Client: The only cysteine in my target, the N-terminal domain of a clostridial ATP synthase F1 delta/epsilon subunit, lies on a strand in the binding site.

The target sequence is: MKSFALKILTPERTAFDGIVECLTVTDVNGLVTVLSGHAPMVSVLAPGPLMLLADGKKHIGQTSAGLLHVTREETAVIVDSFEWDAEPKE

My starting nanobody is: QVQLVESGGGLVQAGGSLRLSCAVSGRTSSIDAVGWFRQAPGKEREFVATILWDYGVTLYADSVKGRFTISRDTAKNMVFLQMNSLKIEDTALYYCAVPVGLVIFHHGSPSNFDYWGQGTQVTVSS

Folding the sequences together gives this model.
Amino acid sequence: MKSFALKILTPERTAFDGIVECLTVTDVNGLVTVLSGHAPMVSVLAPGPLMLLADGKKHIGQTSAGLLHVTREETAVIVDSFEWDAEPKE
Amino acid sequence: QVQLVESGGGLVQAGGSLRLSCAVSGRTSSIDAVGWFRQAPGKEREFVATILWDYGVTLYADSVKGRFTISRDTAKNMVFLQMNSLKIEDTALYYCAVPVGLVIFHHGSPSNFDYWGQGTQVTVSS
């Protein structure tokens, strides 16, 4: 499974900067999954869940509206706010 | 080349349950996800649920959250859709599908899925 670089950016901070196996976010047309970052695109994000898989571990958070910017080198989630969900106990 | 065969459809009373199966064969090592879609008469095909193959991560349409559960058996190359608390509105032809060769796909977009089964009919009566 290929991986790619991901940044999650807000005006106050870089909420995530690392290598992931997949990213699922909410765009204005529904849920979209990115498996590698080699196809350039821009998508408008709606408020909703974000999931990423890093080193085999699932991480879930919530985004505001924003942008998804996919390039050959990296993927950027650029949003007004972002918060990680509480980790599941099991 | 990937082949998909759905089974488990049938007639069920509202409030009842059915379990659909999707057998995946062919070049299964290239599969990243398996999705379930449905199409009611006179309507467009709509997204139901997706499971990411290697990681088991599940995604659901809002209309089925809490009632439907997608799961997989990687040893048997099978995907399942457990449908509980069925409603008349769930009546449709149910398809499983896989995207192949896409690095970005929308779960709700049938055009993002390359291989489709022939469908299994689910009919919910009052």

How do they fit together?

Consultant: The structures are computed, and every effect on binding comes from a calculated assessment of the interface rather than a measurement. Numbering runs sequentially along each chain, with no antibody scheme.

The binder's CDR2 lies near that cysteine, Cys22, with Tyr55 against target Met1, Glu21 and Leu53. CDR3 runs along a target strand, where the backbones of binder Val103, Phe105 and His107 hydrogen-bond to Leu35, Thr33 and Leu31 respectively. Binder Ile104 rests on target Val34, Met41 and Val70.

Client: Each round mutates the best binder so far, the parent sequence. What does Tyr55Leu + Phe105Leu do?

Consultant: It is predicted to improve binding and becomes the parent sequence. Leu55 keeps tyrosine's partners and adds target Cys22, perhaps fitting this largely nonpolar patch more closely. Leu105 retains the backbone bond but gives up packing on target Thr33 and Leu35. Elsewhere, binder Val103 reaches target Ala39, while His106 loses target Asp27. This round cannot divide the credit.

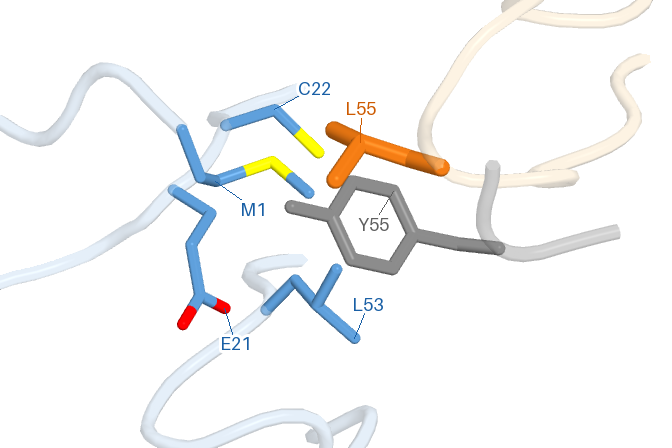
Tyr55Leu beside target Met1, Glu21, Cys22 and Leu53, with the old side chain gray, the new one orange and the target blue. In every panel, a dashed line is a polar contact in that particular model; the text counts only contacts that most of the models share.

Client: What about Leu105Phe + His107Val?

Consultant: The pair scores far below the parent sequence, with no reliable pose. Valine cannot make the side-chain hydrogen bond that His107 offers target Thr33, though either mutation could contribute.

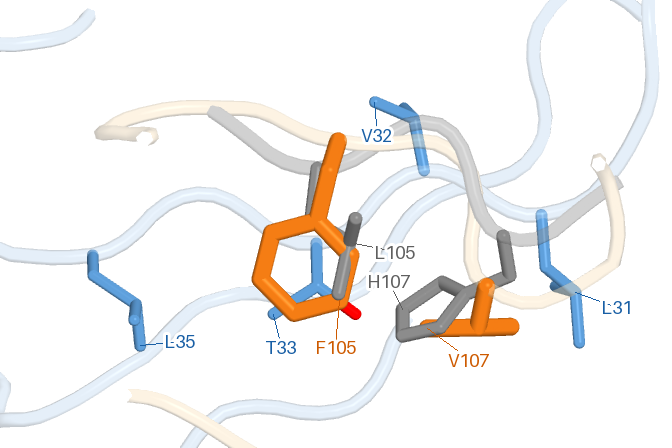
Leu105Phe + His107Val with target Leu31, Val32, Thr33 and Leu35.

Client: And Leu55Ile?

Consultant: It comes out behind in the prediction, and the binder's placement becomes uncertain. Isoleucine is similarly hydrophobic but branches nearer the backbone, so the patch around target Cys22 and Leu53 probably selects for shape.

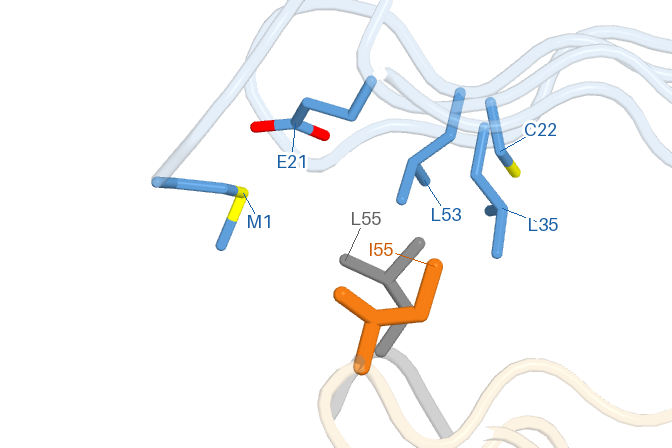
Leu55Ile near target Met1, Glu21, Cys22 and Leu53.

Client: How does Ile104Thr fare?

Consultant: It scores about level with the parent sequence and is not kept. The smaller, more polar threonine holds on to target Met41 but loses Val34. Binder His106 regains its hydrogen bond to target Asp27, which may compensate.

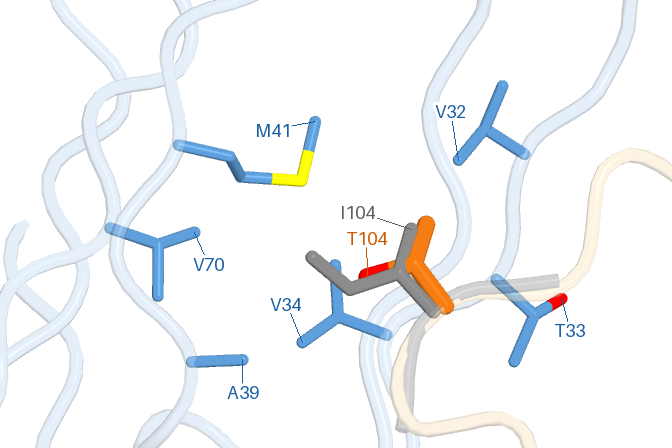
Ile104Thr among target Val34, Met41 and Val70.

Client: What happens with Asp54Asn + Val103Ser + His106Arg?

Consultant: The trio is predicted to improve binding, and all three are carried forward. Ser103 keeps the backbone bond to target Leu35 and adds one to Ser36, though packing on Ala39 goes. Arg106 still lies against target Val32, and its long, positive side chain forms a salt bridge with Asp27. Asn54 has no lasting contact, where aspartate grazed target Met1. The new polar interactions are plausible causes, but neither is isolated.

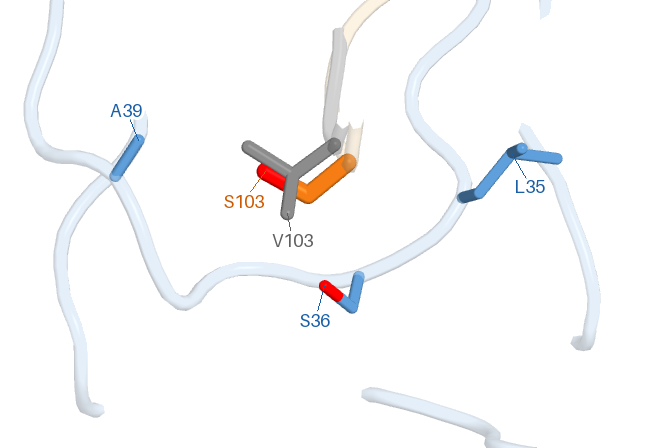
Val103Ser beside target Leu35, Ser36 and Ala39.

Client: What does His107Val do alone?

Consultant: It is predicted to impair binding severely, leaving no dependable pose. His107 packs against target Leu31, Val32 and Thr33, bonding to Leu31 through its backbone and Thr33 through its side chain. Valine probably lacks both the reach and the polarity for this role.

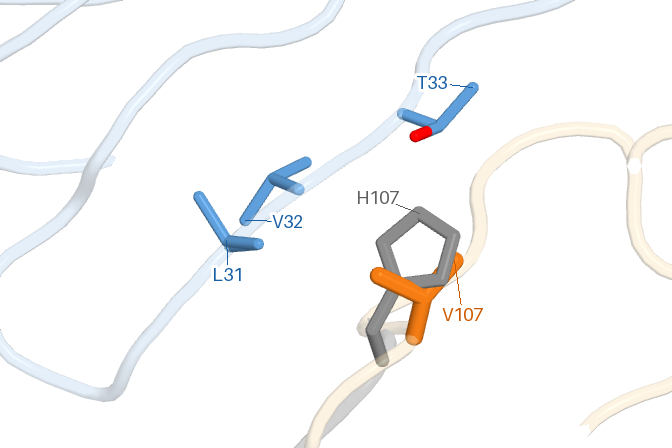
His107Val at target Leu31, Val32 and Thr33.

Client: And Leu105Phe by itself?

Consultant: It scores below the parent sequence. Phenylalanine keeps the backbone bond and adds packing on target Thr33, while binder Asp32 and Ile104 gain contact with target Leu35 and His38 respectively. Those gains don't explain the decline, but they show that extra contact need not help.

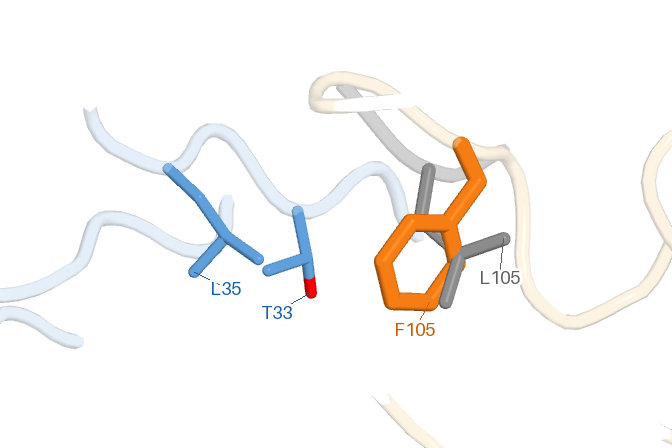
Leu105Phe next to target Thr33 and Leu35.

Client: What about His107Leu?

Consultant: It comes out far behind in the prediction, and the complex cannot be placed with confidence. Leucine is closer to histidine's size, so nonpolar bulk seems unable to replace a flat ring that hydrogen-bonds to target Thr33.

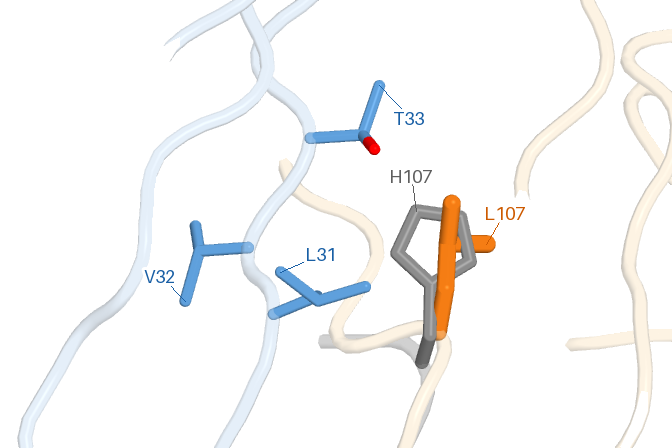
His107Leu facing target Leu31, Val32 and Thr33.

Client: How does Asp32Leu, in the binder's CDR1, turn out?

Consultant: It is predicted to impair binding. Aspartate only brushes target Leu35, and leucine finds no steady partner, although binder Ile104 picks up target His38. The mutation may simply leave a hydrophobic group exposed.

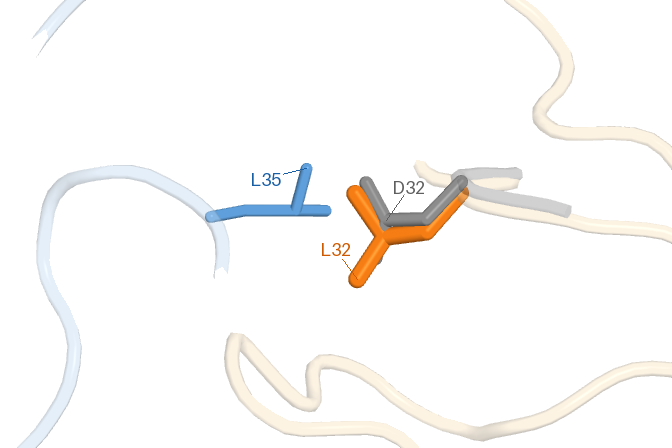
Asp32Leu near target Leu35.

Client: What of Leu102Glu + His107Val?

Consultant: The pair scores far below the parent sequence. Val107 only skims target Leu31 and Thr33, without histidine's backbone or side-chain hydrogen bonds. Glu102 loses leucine's faint contact with target Leu35, and binder Ile104 leaves target Val70. His107Val alone causes a large drop, so glutamate's share is unclear.

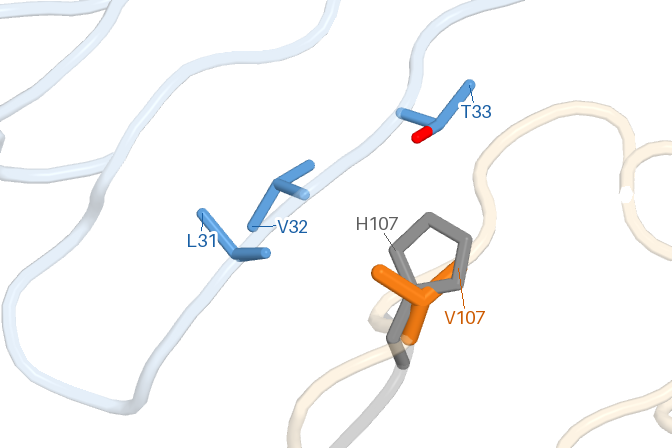
His107Val alongside target Leu31, Val32 and Thr33.

Client: And Ser103Pro + Leu105Phe + His107Val?

Consultant: They are predicted to impair binding greatly, and no convincing pose emerges. All three positions pair with the target's backbone. Proline lacks an amide hydrogen and could disrupt bonding near target Leu35 and Ser36, but its companions each score lower on their own.

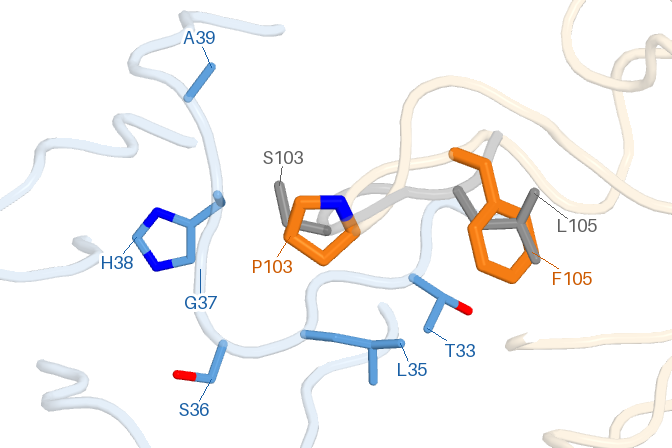
Ser103Pro + Leu105Phe along target Thr33, Leu35 and Ser36.

Client: What does Leu105Gly do?

Consultant: It falls far behind in the prediction, with the binding arrangement unresolved. Leucine's main contact is a backbone bond to target Thr33, which glycine could also make in principle. I infer that a side chain helps keep this stretch extended, whereas glycine leaves it too flexible.

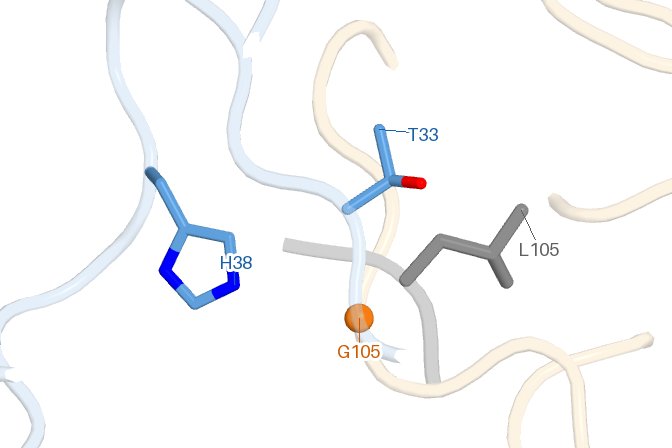
Leu105Gly with target Thr33 and His38.

Client: How about Leu52Met + Leu59Arg + Leu102Ile?

Consultant: The set scores far below the parent sequence and yields no trustworthy pose. Leu59 packs on target Thr24, Leu52 lightly meets Cys22, Thr33 and Leu35, and Leu102 grazes Leu35. A long, charged arginine could spoil the packing at Thr24, but no mutation can be singled out.

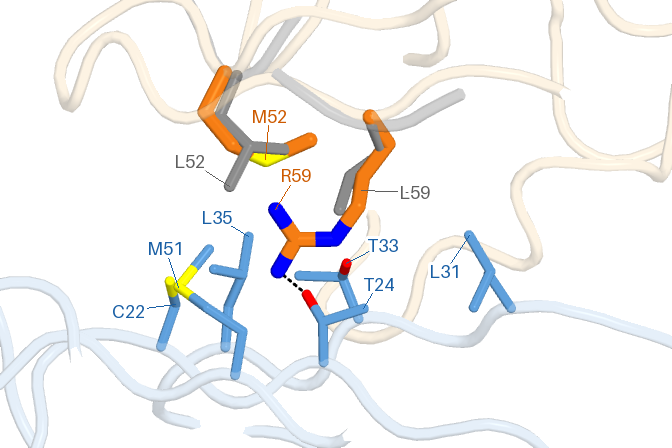
Leu52Met + Leu59Arg near target Cys22, Thr24, Thr33 and Leu35.

Client: What happens with His107Asn?

Consultant: It is predicted to impair binding sharply, and the placement is unreliable. Asparagine can hydrogen-bond, so polarity alone appears insufficient. With valine and leucine also scoring poorly, histidine probably suits target Leu31, Val32 and Thr33 by combining ring packing with a well-placed polar atom.

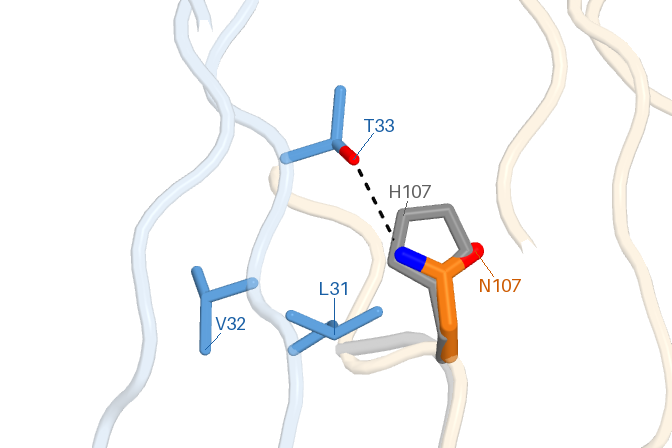
His107Asn beside target Leu31, Val32 and Thr33.

Client: And Leu102Arg?

Consultant: It comes out ahead in the prediction and joins the parent sequence. Both residues make only glancing contact with target Leu35, so the contacts don't explain the gain. A charged side chain may be more comfortable at the edge of the interface.

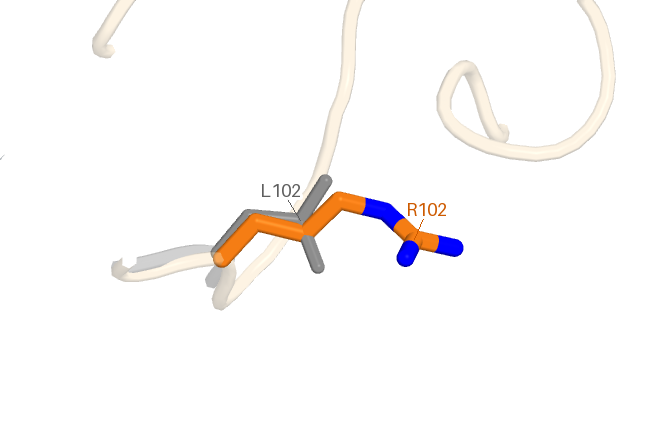
Leu102Arg, with no target residue close enough to be drawn.

Client: What about Ile104Gly + Gly108Gln?

Consultant: The pair scores far below the parent sequence, without a well-defined complex. Glycine removes the side chain resting on target Val34, Met41 and Val70, while glutamine adds bulk where Gly108 just reaches target Leu31. Either could unsettle CDR3.

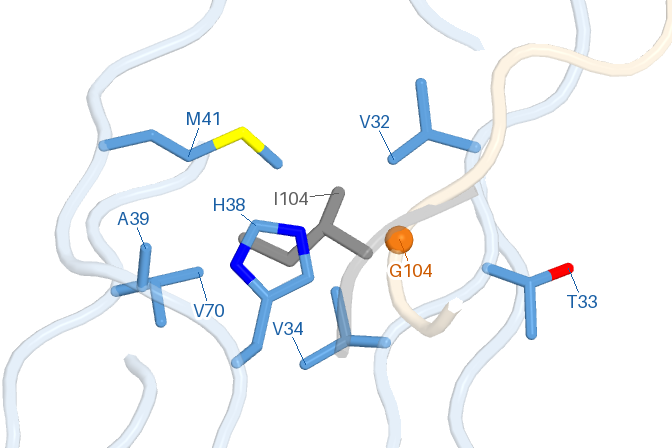
Ile104Gly amid target Val34, Met41 and Val70.

Client: How does Pro99Ile fare?

Consultant: It is predicted to improve binding and is kept. Neither residue has a persistent target contact, but binder Leu52 now packs on target Cys22 and Thr33, and Leu55 on Glu21. Replacing the rigid proline may let the loops settle differently, an indirect effect.

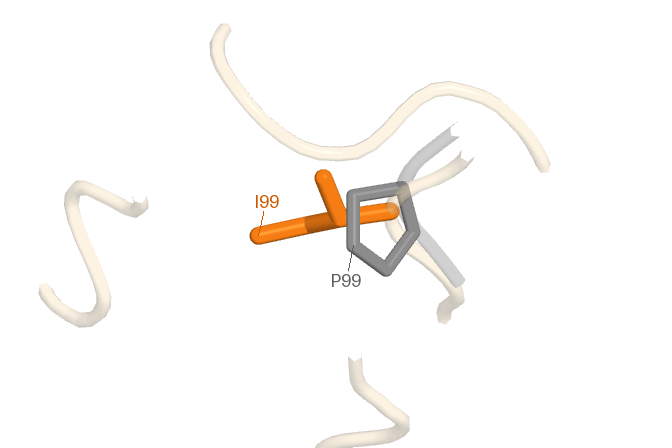
Pro99Ile, with no target residue near enough to appear.

Client: And Ile104Ala + Arg106Ser?

Consultant: They come out far behind in the prediction, with no credible pose. Alanine offers much less surface to target Val34 and Met41. Serine shortens a side chain that by now only brushes target Asp27, Leu31, Val32 and Met41. Since threonine is tolerated at 104, some minimum bulk may matter there, though the two effects are not separated.

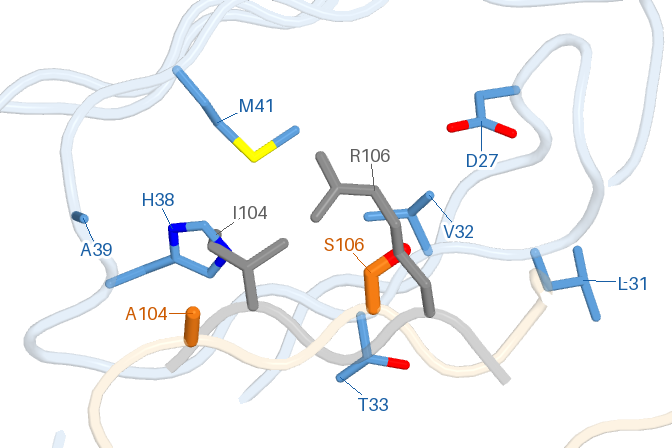
Ile104Ala + Arg106Ser near target Asp27, Val32 and Met41.

Client: What does Leu55Arg + Arg102Ala + Arg106Tyr do?

Consultant: It is predicted to impair binding heavily, and the pose is left in doubt. Arg55 brings charge to leucine's patch of target Met1, Glu21, Cys22 and Leu53, while the other mutations remove arginines with only light contacts. Each could play a part.

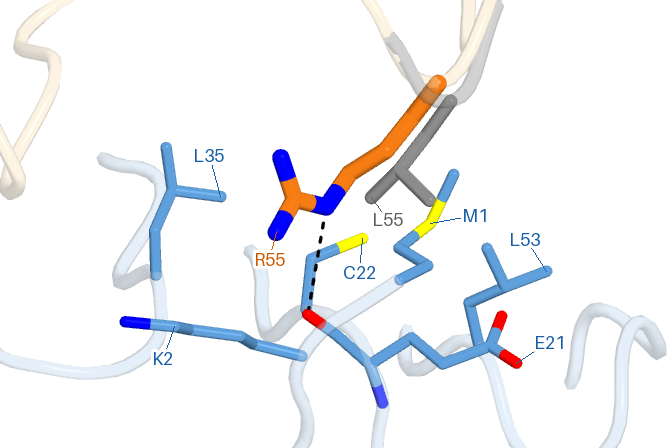
Leu55Arg by target Met1, Glu21, Cys22 and Leu53.

Client: Which design is best overall?

Consultant: The one carrying Asp54Asn + Tyr55Leu + Pro99Ile + Leu102Arg + Val103Ser + Phe105Leu + His106Arg. It scores far above the starting nanobody, with a confidently predicted interface, though real binding remains unknown.

Its sequence is: QVQLVESGGGLVQAGGSLRLSCAVSGRTSSIDAVGWFRQAPGKEREFVATILWNLGVTLYADSVKGRFTISRDTAKNMVFLQMNSLKIEDTALYYCAVIVGRSILRHGSPSNFDYWGQGTQVTVSS

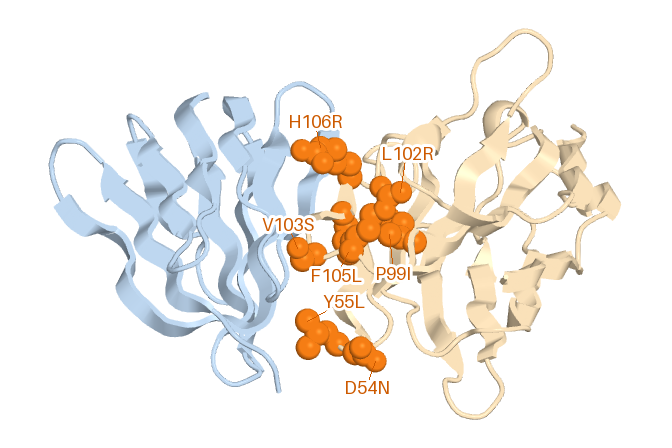
The final complex, with the target pale blue, the binder pale orange and side chains that differ from the start as orange spheres.

Client: So what does this target want from a binder?

Consultant: The predictions favor a CDR3 whose backbone pairs with target Leu31, Thr33 and Leu35 through positions 107, 105 and 103. Histidine at 107 is the clearest preference, supplying both packing and a hydrogen bond to Thr33. Leucine suits 105, and a small serine at 103 fits the target loop, ultimately bonding to the backbone of His38. Position 104 appears to need moderate bulk against target Met41, from isoleucine or threonine.

In CDR2, the modelled interface rests on leucines: 52 against target Cys22 and Thr33, 55 against Met1, Glu21, Cys22 and Leu53, and 59 against Thr24. Arg102 and Ile99 help in the predictions with little or no direct contact. Arg106 is retained, but its salt bridge does not persist.

The predictions argue against valine, leucine or asparagine at 107, glycine or phenylalanine at 105, isoleucine at 55 and leucine at 32. Glycine or alanine at 104 also looks risky, although that evidence comes only from combined mutations.